Scientist: Which surface of the target does this antibody cover?

Colleague: A patch of strands, loops and helical residues, where aromatic and aliphatic side chains lie among charged ones. The target is a helix-hairpin-helix motif domain-containing DNA polymerase protein from Mycoplasma sp., possibly just one domain of it. All the structures and binding outcomes here come from computation, not measurement.

Scientist: The target sequence is: MSRGFKFRNIDIYRSLEKTFILHEDNESLIIPLMAIDGLGEQVAKNIVVEREKGSFISEKDFIDRTKINKTQLGKLKALDILNFN

The starting antibody Fv is: VH: EVQLVESGAEVKKPGASVKVSCKASGYTFTNYAIHWVRQAPGQRLEWMGWIFPDKGATKYSQKFQDRVTITRDTSASTAYMELSSLRSEDTAIYYCARLEFPKDKGVKEPPPGYLQYWGQGTLVTVSS VL: QSALTQPASVSGSPGQSITISCTGTSSDVGRLGSVSWFQQHPGKAPKLMLYDVSKRPSGVSSRFSGSKSGNTASLTISGLQAEDEADYYCSSEPNILEYVFGGGTKLTVL

Predicted starting complex, target first:
Amino acid sequence: MSRGFKFRNIDIYRSLEKTFILHEDNESLIIPLMAIDGLGEQVAKNIVVEREKGSFISEKDFIDRTKINKTQLGKLKALDILNFN
Amino acid sequence: EVQLVESGAEVKKPGASVKVSCKASGYTFTNYAIHWVRQAPGQRLEWMGWIFPDKGATKYSQKFQDRVTITRDTSASTAYMELSSLRSEDTAIYYCARLEFPKDKGVKEPPPGYLQYWGQGTLVTVSS
Amino acid sequence: QSALTQPASVSGSPGQSITISCTGTSSDVGRLGSVSWFQQHPGKAPKLMLYDVSKRPSGVSSRFSGSKSGNTASLTISGLQAEDEADYYCSSEPNILEYVFGGGTKLTVL
């Protein structure tokens, strides 16, 4: 039995840029966006700011609003963390 | 009783690749990150990268990012580190280590995590 | 990748106290709560002795203590014993889940 916090995967609608978030279960930490290799501070900030304006409705919408490049987008897709309404 | 057990020592030629395994037991493998750290003879420890096994998120040291790949097999509770285009200076002991965050207070920025559990190390020798 | 500066060696007699320094920058050691110390005996994996500057994991003797001032962290071992003879490494976390290590300090107990 571990005495430390468990990790939860990056969540495009909850993760902060640089800071872990304590999950409501009080047992888990949600990994920050900038833990993704190659995801820069500006794209991470764009994700956080833009998600507050409304959910991402498509891949094109996500790209346009966040200015994510193809390499960065590929990494997010491989992690299966993109969820479009 | 968290344990990390690494694969056996390897001898490689320059230009080859090596893949070291790290089998975890005593905890839920997908709940914790695994880091890879190496130590060349008489040298400092060098951080190489990490993986979060749940969905395979990784991050690599800038020094190694062109040659290192960290993967996992969740059904085997095993992480892997593969280093390609080996050179003689890659001769080192390769360790896996598991990060732990204490639960006594809220989350800090940066997080105060620490490398608590270590594998026994895998010696990789690169010689012609 | 930056390296942290440690003295190459220190020595002390049984029963004495010794201090090992670890100097970095404001972006690593100078950051709040980001310094750990490891003990390594020959042929063995590193063992965590201190984390978050001064906190001891369960099972680590209270003879091991830590402090930090500015960009320099210190490990102090009191009541020096023969088994304390080992290499000691500091580490810091300059970025999320990234680590840098010091060059190591060989402690000899005379």
């Amino acid at each position: 039995m571990s005495r430390g916090f468990k990790f939860r995967n990056i969540d495009i609608y909850r993760s902060l840029e640089k800071t872990f978030i304590l999950h409501e279960d009080n047992e888990s930490l949600i990994i920050p966006l900038m833990a993704i290799d190659g995801l820069g501070e500006q794209v991470a900030k764009n994700i956080v700011v833009e998600r507050e304006k409304g959910s991402f409705i498509s891949e094109k919408d996500f790209i346009d609003r966040t200015k994510i490049n193809k390499t960065q987008l590929g990494k997010l897709k491989a992690l299966d963390i993109l969820n479009f309404n | 009783e968290v344990q990390l057990v690494e694969s056996g020592a390897e001898v490689k030629k320059p230009g080859a690749s090596v893949k070291v395994s790290c089998k975890a037991s005593g905890y839920t493998f997908t709940n914790y990150a695994i880091h890879w750290v190496r130590q060349a003879p008489g040298q400092r420890l060098e951080w190489m990268g990490w993986i979060f096994p749940d969905k395979g998120a990784t991050k690599y040291s800038q020094k190694f990012q062109d040659r290192v790949t960290i993967t996992r097999d969740t059904s085997a509770s095993t992480a892997y580190m593969e280093l390609s285009s080996l050179r003689s200076e890659d001769t080192a002991i390769y360790y896996c280590a598991r990060l732990e965050f204490p639960k006594d207070k809220g989350v800090k920025e940066p997080p105060p995590g620490y490398l608590q559990y270590w594998g026994q190390g895998t010696l990789v020798t690169v010689s012609s | 990748q930056s390296a942290l500066t440690q003295p190459a060696s220190v020595s002390g007699s049984p029963g004495q106290s010794i201090t090992i320094s670890c100097t970095g920058t404001s972006s690593d050691v100078g950051r709040l709560g980001s310094v750990s110390w490891f003990q390594q005996h020959p042929g063995k994996a590193p063992k965590l002795m201190l984390y978050d500057v001064s906190k001891r994991p369960s099972g680590v003797s209270s003879r091991f203590s830590g402090s930090k001032s500015g960009n320099t962290a210190s490990l102090t071992i009191s009541g020096l014993q023969a088994e304390d003879e080992a290499d000691y490494y500091c580490s810091s976390e300059p970025n999320i889940l990234e680590y840098v290590f010091g060059g190591g300090t060989k402690l000899t107990v005379l």

Numbering runs sequentially along each chain. I'll call antibody residues heavy or light, and compare each mutant with the current lead, initially this design.

Light Ser58, in CDR-L2, only grazes target Arg3. Does light S58P make a weaker binder?

Colleague: Not weaker, just about equivalent in the prediction. Proline rests against target Arg3, but this peripheral contact seems to add little. The serine stays.

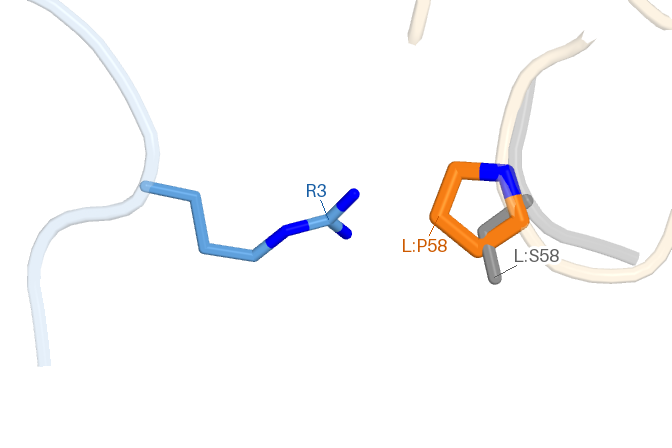
Light S58P beside target Arg3, with the old side chain gray, the new one orange and target residues blue. Dashes in these pictures mark polar contacts in a single prediction; only those that persist from model to model count as bonds in the text.

Scientist: Heavy Pro102, in CDR-H3, brushes target Phe5. Can heavy P102K be regarded as beneficial?

Colleague: No, it is predicted to be detrimental, and we keep proline. The mutant cannot be placed confidently, so its contacts are unknown. Proline restricts the backbone, and may hold the neighboring heavy Phe101 and Lys103 in position against the target.

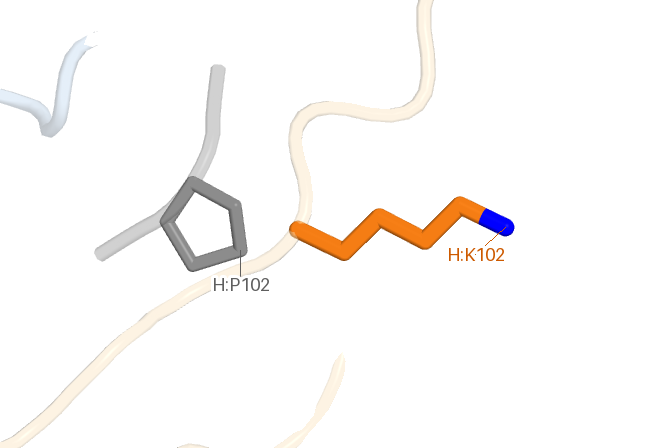
Heavy P102K, with no target residue near enough to be drawn.

Scientist: Heavy Phe52, in CDR-H2, lies against target Phe7, Arg8, Asn9 and Ile31. Does heavy F52Q reduce the hold on the target?

Colleague: Yes, the predicted hold is greatly reduced, so the lead is unchanged. Again there is no reliable pose. A flexible, polar glutamine is probably a poor substitute for a flat ring next to target Phe7 and Ile31.

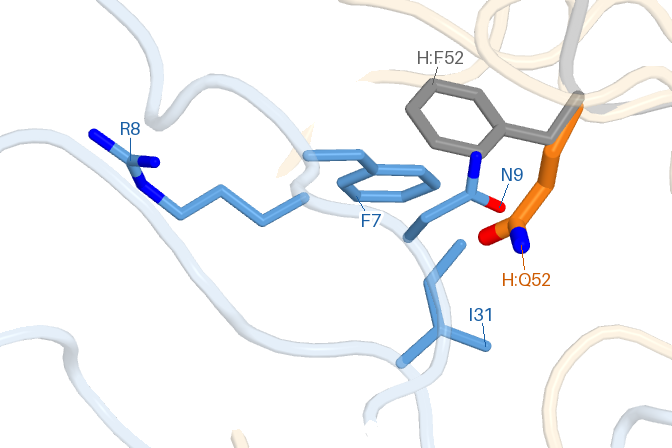
Heavy F52Q laid onto the earlier design's pose, with target Phe7, Arg8, Asn9 and Ile31.

Scientist: Back to light Ser58 and its glancing contact with target Arg3. What happens to binding with light S58D?

Colleague: Predicted binding stays put, and so does the lead. Aspartate could in principle pair with the arginine, but it makes no lasting contact with the target. This position may be too exposed for a charge pair to pay.

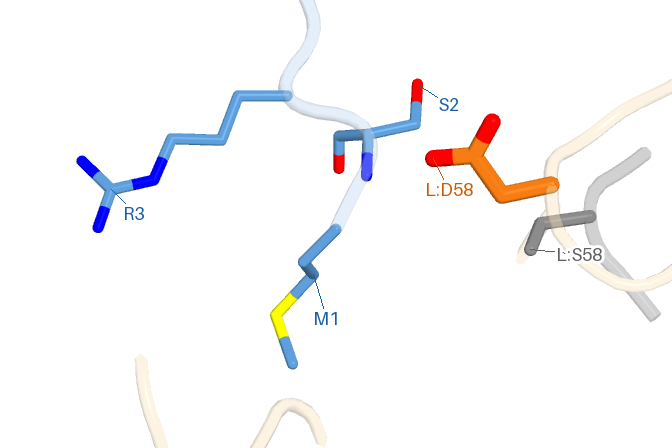
Light S58D near target Met1, Ser2 and Arg3.

Scientist: Heavy Ala57, in CDR-H2, touches target Leu79. Which way does affinity move with heavy A57L?

Colleague: Upward, by the prediction, and this mutant becomes the current lead. Leucine keeps the contact with target Leu79 and also reaches Ile10, Ile31 and Ile36. It likely fills a hydrophobic hollow that alanine's methyl group leaves mostly empty.

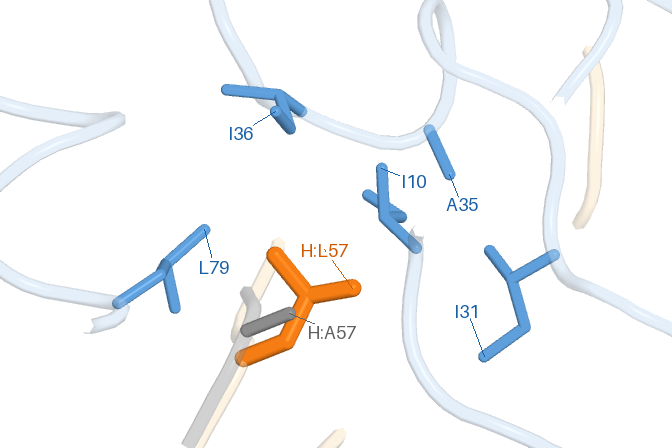
Heavy A57L among target Ile10, Ile31, Ala35, Ile36 and Leu79.

Scientist: Heavy Lys103, in CDR-H3, runs along target Arg3, Gly4 and Phe5 and forms a salt bridge with Glu27. After heavy K103V, how well does the antibody bind?

Colleague: Probably far less well than before, says the prediction, so lysine stays. The mutant still touches target Arg3, Gly4 and Phe5 and adds a backbone hydrogen bond with Arg3, but it loses Glu27 entirely. Lysine's reach and positive charge seem to be worth much more than that new bond.

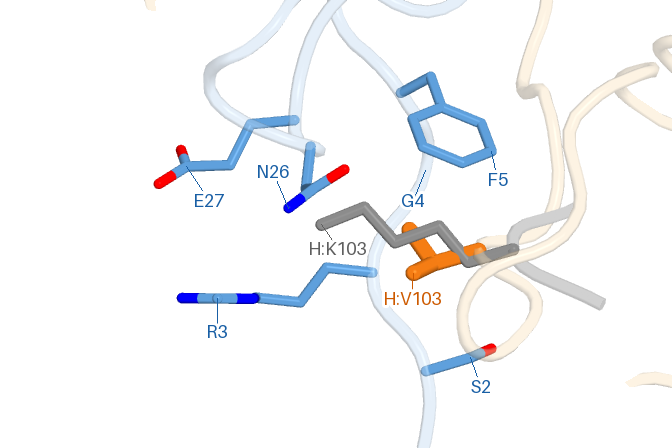
Heavy K103V with target Arg3, Gly4, Phe5 and Glu27 among the surrounding residues.

Scientist: Light Ile96, in CDR-L3, sits against target Lys18 and Pro32. Does light I96G make a weaker binder?

Colleague: Yes, a weaker one in the prediction, and we keep isoleucine. Glycine gives up both contacts and only skims target Phe20. Heavy Leu57 and Lys59 pick up target Ala35, and that lysine gains a salt bridge with Asp37, but these apparently cannot offset the lost nonpolar side chain. Glycine may also loosen the loop.

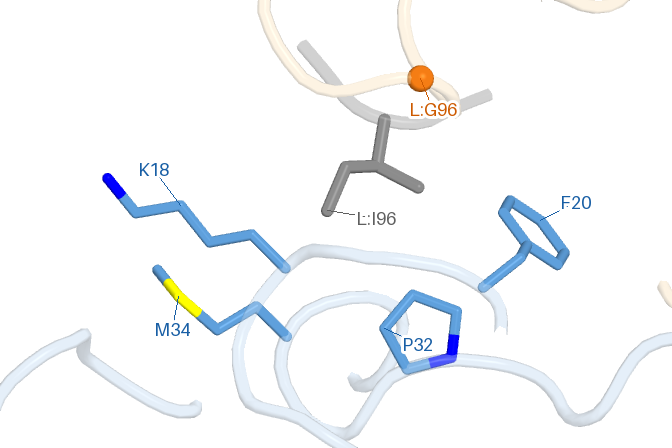
Light I96G near target Lys18, Phe20, Pro32 and Met34.

Scientist: Heavy Lys55, in CDR-H2, contacts target Asn9 and Leu79 and forms a salt bridge with Asp80. Is heavy K55V beneficial?

Colleague: No, the prediction has it as detrimental, and it is dropped. Valine still meets target Asn9 and Leu79, but the salt bridge goes. Heavy Asp54 also loses its hydrogen bond and packing with target Asn9, and light Ile96 leaves Lys18. The missing charge may matter, though several losses coincide.

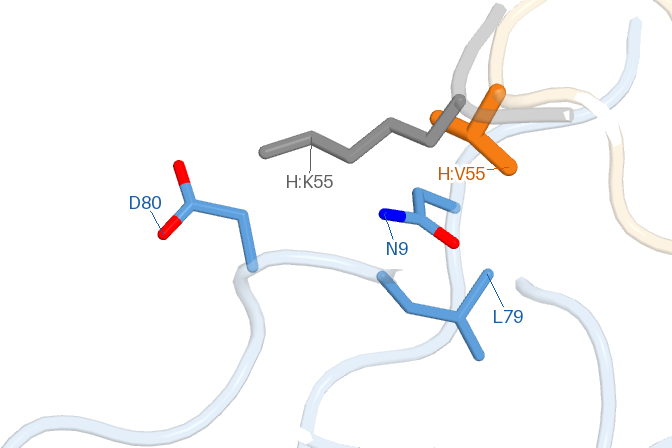
Heavy K55V beside target Asn9, Leu79 and Asp80.

Scientist: Returning to heavy Phe52, on target Phe7, Arg8, Asn9 and Ile31, does heavy F52W reduce the hold?

Colleague: No, the predicted hold becomes much firmer, and this is now the current lead, with heavy Leu57 retained. Tryptophan meets the same residues, probably covering them more fully with its larger ring. That fits the glutamine result too. Elsewhere, heavy Tyr32 gains contact with target Ser2, and heavy Pro110 with Ile21. Heavy Asp54 loses target Asn9 and heavy Lys55 loses its bridge to Asp80, so those polar links appear dispensable, at least with tryptophan present.

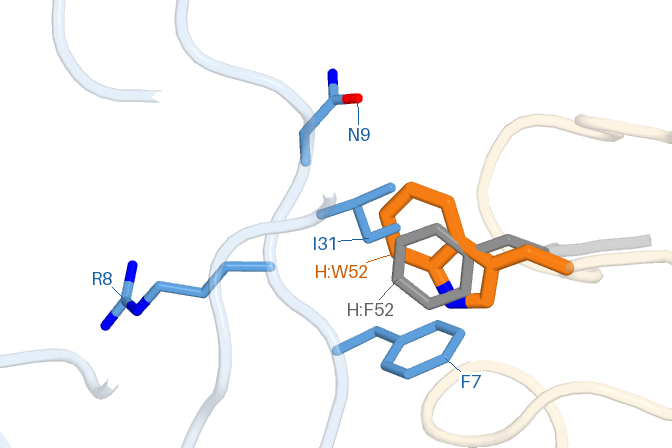
Heavy F52W against target Phe7, Arg8, Asn9 and Ile31.

Scientist: Heavy Lys59, in CDR-H2, hydrogen-bonds to the backbone of target Met34 and leans on Asp37. What happens to binding with heavy K59H?

Colleague: Computed binding stays about level, so the lead stands. Histidine bonds to the backbone of target Ala35 instead and still touches Asp37, while heavy Tyr32 slips off Ser2. It looks like an even exchange of hydrogen bonds.

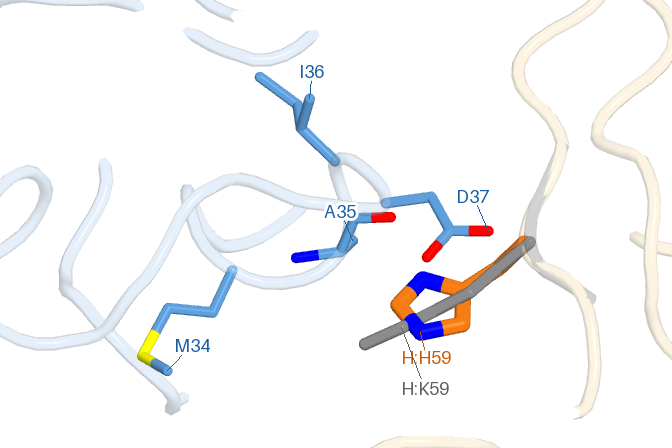
Heavy K59H alongside target Met34, Ala35, Ile36 and Asp37.

Scientist: Heavy Pro110, in CDR-H3, nestles against target Phe20, Ile21, Leu22 and Leu29. Which way does affinity move with heavy P110Y?

Colleague: Downward, as modelled, so proline remains. Tyrosine keeps target Leu22 and Leu29 and reaches Phe5, but gives up Phe20 and Ile21, and heavy Pro111 loses its own contact with Phe5. The compact, rigid proline probably fits this patch and shapes the loop in a way that a bulky aromatic cannot.

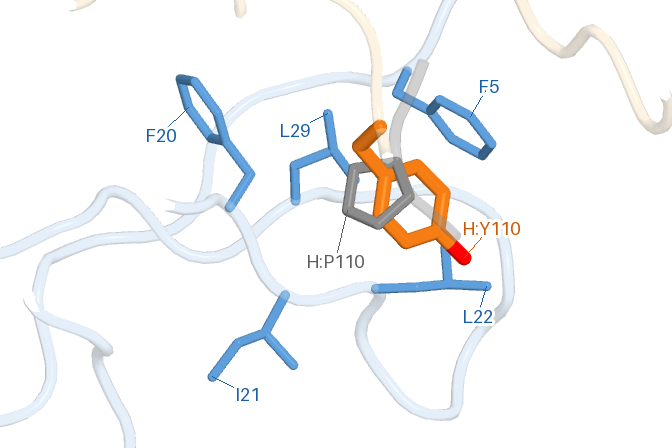
Heavy P110Y with target Phe5, Phe20, Ile21, Leu22 and Leu29.

Scientist: In the current lead, heavy Val107 of CDR-H3 makes only faint contact with target Leu22. After heavy V107R, how well does it bind?

Colleague: Probably about as well as before, going by the prediction, and the lead is unchanged. Arginine finds no consistent partner on the target. It presumably faces solvent, where a charge is easily accommodated.

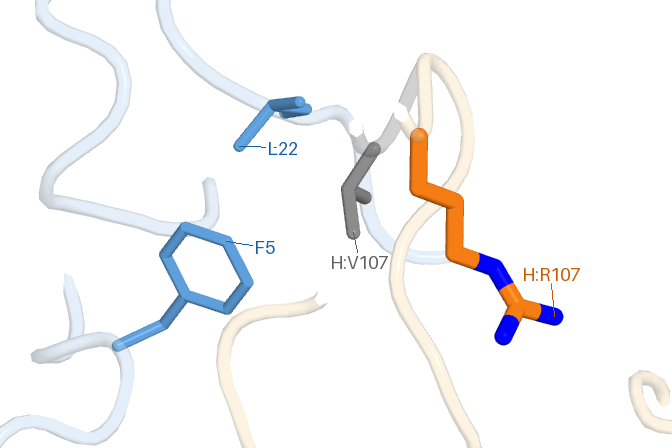
Heavy V107R near target Phe5 and Leu22.

Scientist: And heavy V107I, replacing that same valine at the edge of target Leu22? Is that a weaker binder?

Colleague: It is predicted to be roughly equivalent, so valine stays. Isoleucine does reach target Phe5, without evident benefit. With charged and hydrophobic replacements faring alike, this position seems to contribute little.

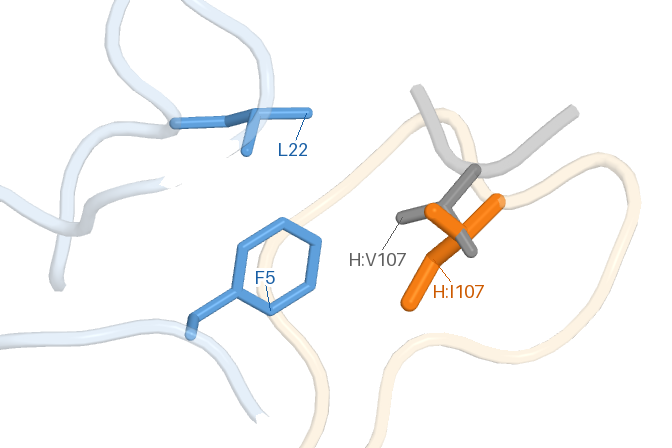
Heavy V107I near target Phe5 and Leu22.

Scientist: Light Leu97, in CDR-L3, contacts target Phe7 and Phe20. Can light L97I be regarded as beneficial?

Colleague: No, it is detrimental in the prediction, and leucine is kept. Isoleucine holds on to target Phe20 but not Phe7. Heavy Glu100 gains a hydrogen bond to the backbone of target Gly4, while heavy Tyr32 loses Ser2. Isoleucine is the same size as leucine but branches nearer the backbone, which likely stops it spanning both rings.

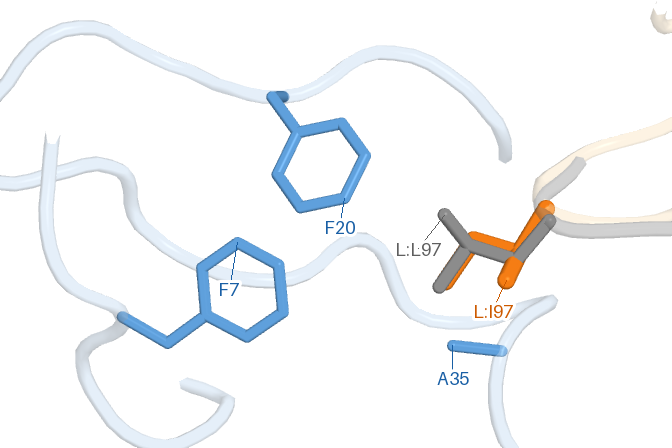
Light L97I with target Phe7, Phe20 and Ala35.

Scientist: Heavy Leu57 now rests on target Ile36 and Leu79. Does heavy L57V reduce the hold?

Colleague: Yes, the modelled hold drops sharply, so we keep leucine. Valine touches only target Leu79, just as alanine did. Being hydrophobic is apparently not enough here: the side chain seems to need the length to reach target Ile36.

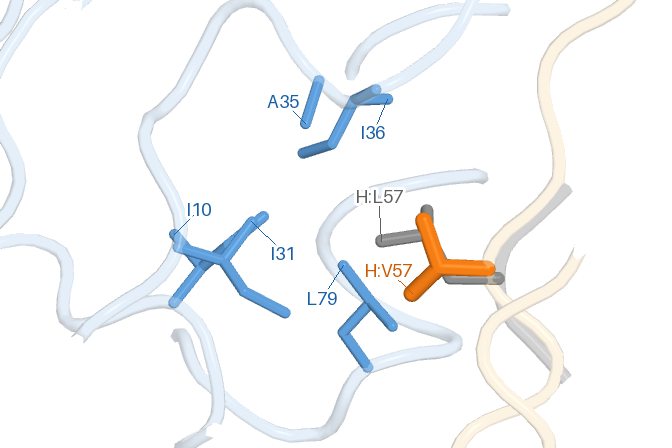
Heavy L57V among target Ile10, Ile31, Ala35, Ile36 and Leu79.

Scientist: Heavy Lys59 still bonds to the backbone of target Met34 and touches Asp37. What happens to binding with heavy K59W?

Colleague: Predicted binding is essentially unmoved, and lysine stays. Tryptophan lies across target Ala35, Ile36 and Asp37, but the bond to Met34 goes, as does the one from the heavy Tyr60 backbone to target Asp37. Heavy Glu100 gains a bond to the backbone of target Gly4, and light Ile96 regains Lys18. Gains and losses plausibly cancel.

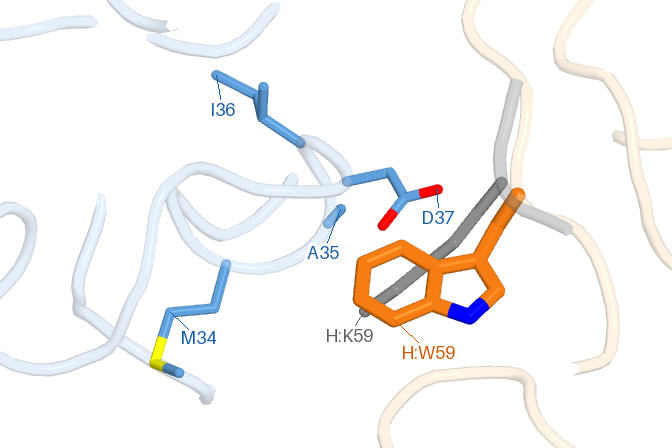
Heavy K59W alongside target Met34, Ala35, Ile36 and Asp37.

Scientist: Which design is best overall?

Colleague: The one carrying heavy A57L and F52W. It is predicted to bind far better than the start, with a confidently modelled interface.

Its sequence is: VH: EVQLVESGAEVKKPGASVKVSCKASGYTFTNYAIHWVRQAPGQRLEWMGWIWPDKGLTKYSQKFQDRVTITRDTSASTAYMELSSLRSEDTAIYYCARLEFPKDKGVKEPPPGYLQYWGQGTLVTVSS VL: QSALTQPASVSGSPGQSITISCTGTSSDVGRLGSVSWFQQHPGKAPKLMLYDVSKRPSGVSSRFSGSKSGNTASLTISGLQAEDEADYYCSSEPNILEYVFGGGTKLTVL

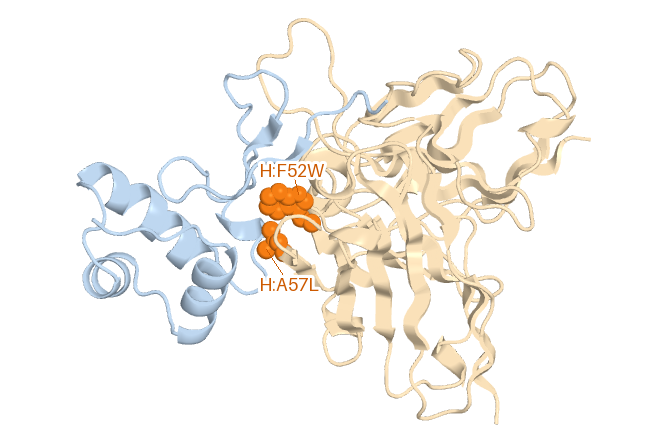
The whole final complex, with the target pale blue, the antibody pale orange and side chains that differ from the start as orange spheres.

Scientist: So what does this target want from a binder?

Colleague: The predictions favor close-fitting nonpolar side chains in CDR-H2: a large aromatic at heavy 52, over target Phe7 and Ile31, and leucine at heavy 57, reaching target Ile36 and Leu79.

In CDR-H3 they favor prolines at heavy 102 and 110, and lysine at heavy 103 paired with target Glu27. Heavy Phe101 contacts target Phe5, Phe7, Phe20 and Leu29, though no mutant tests it. Lysine is preferred to valine at heavy 55, even though its salt bridge is absent from the best design. In CDR-L3, light Ile96 beside target Pro32 and light Leu97 across Phe7 and Phe20 are both worth keeping.

Light 58, heavy 59 and heavy 107 tolerate the replacements tried, with no predicted gain. The changes to avoid are glutamine at heavy 52, shorter side chains at heavy 55, 57 and 103 or light 96, isoleucine at light 97, and trading the prolines at heavy 102 and 110 for larger residues.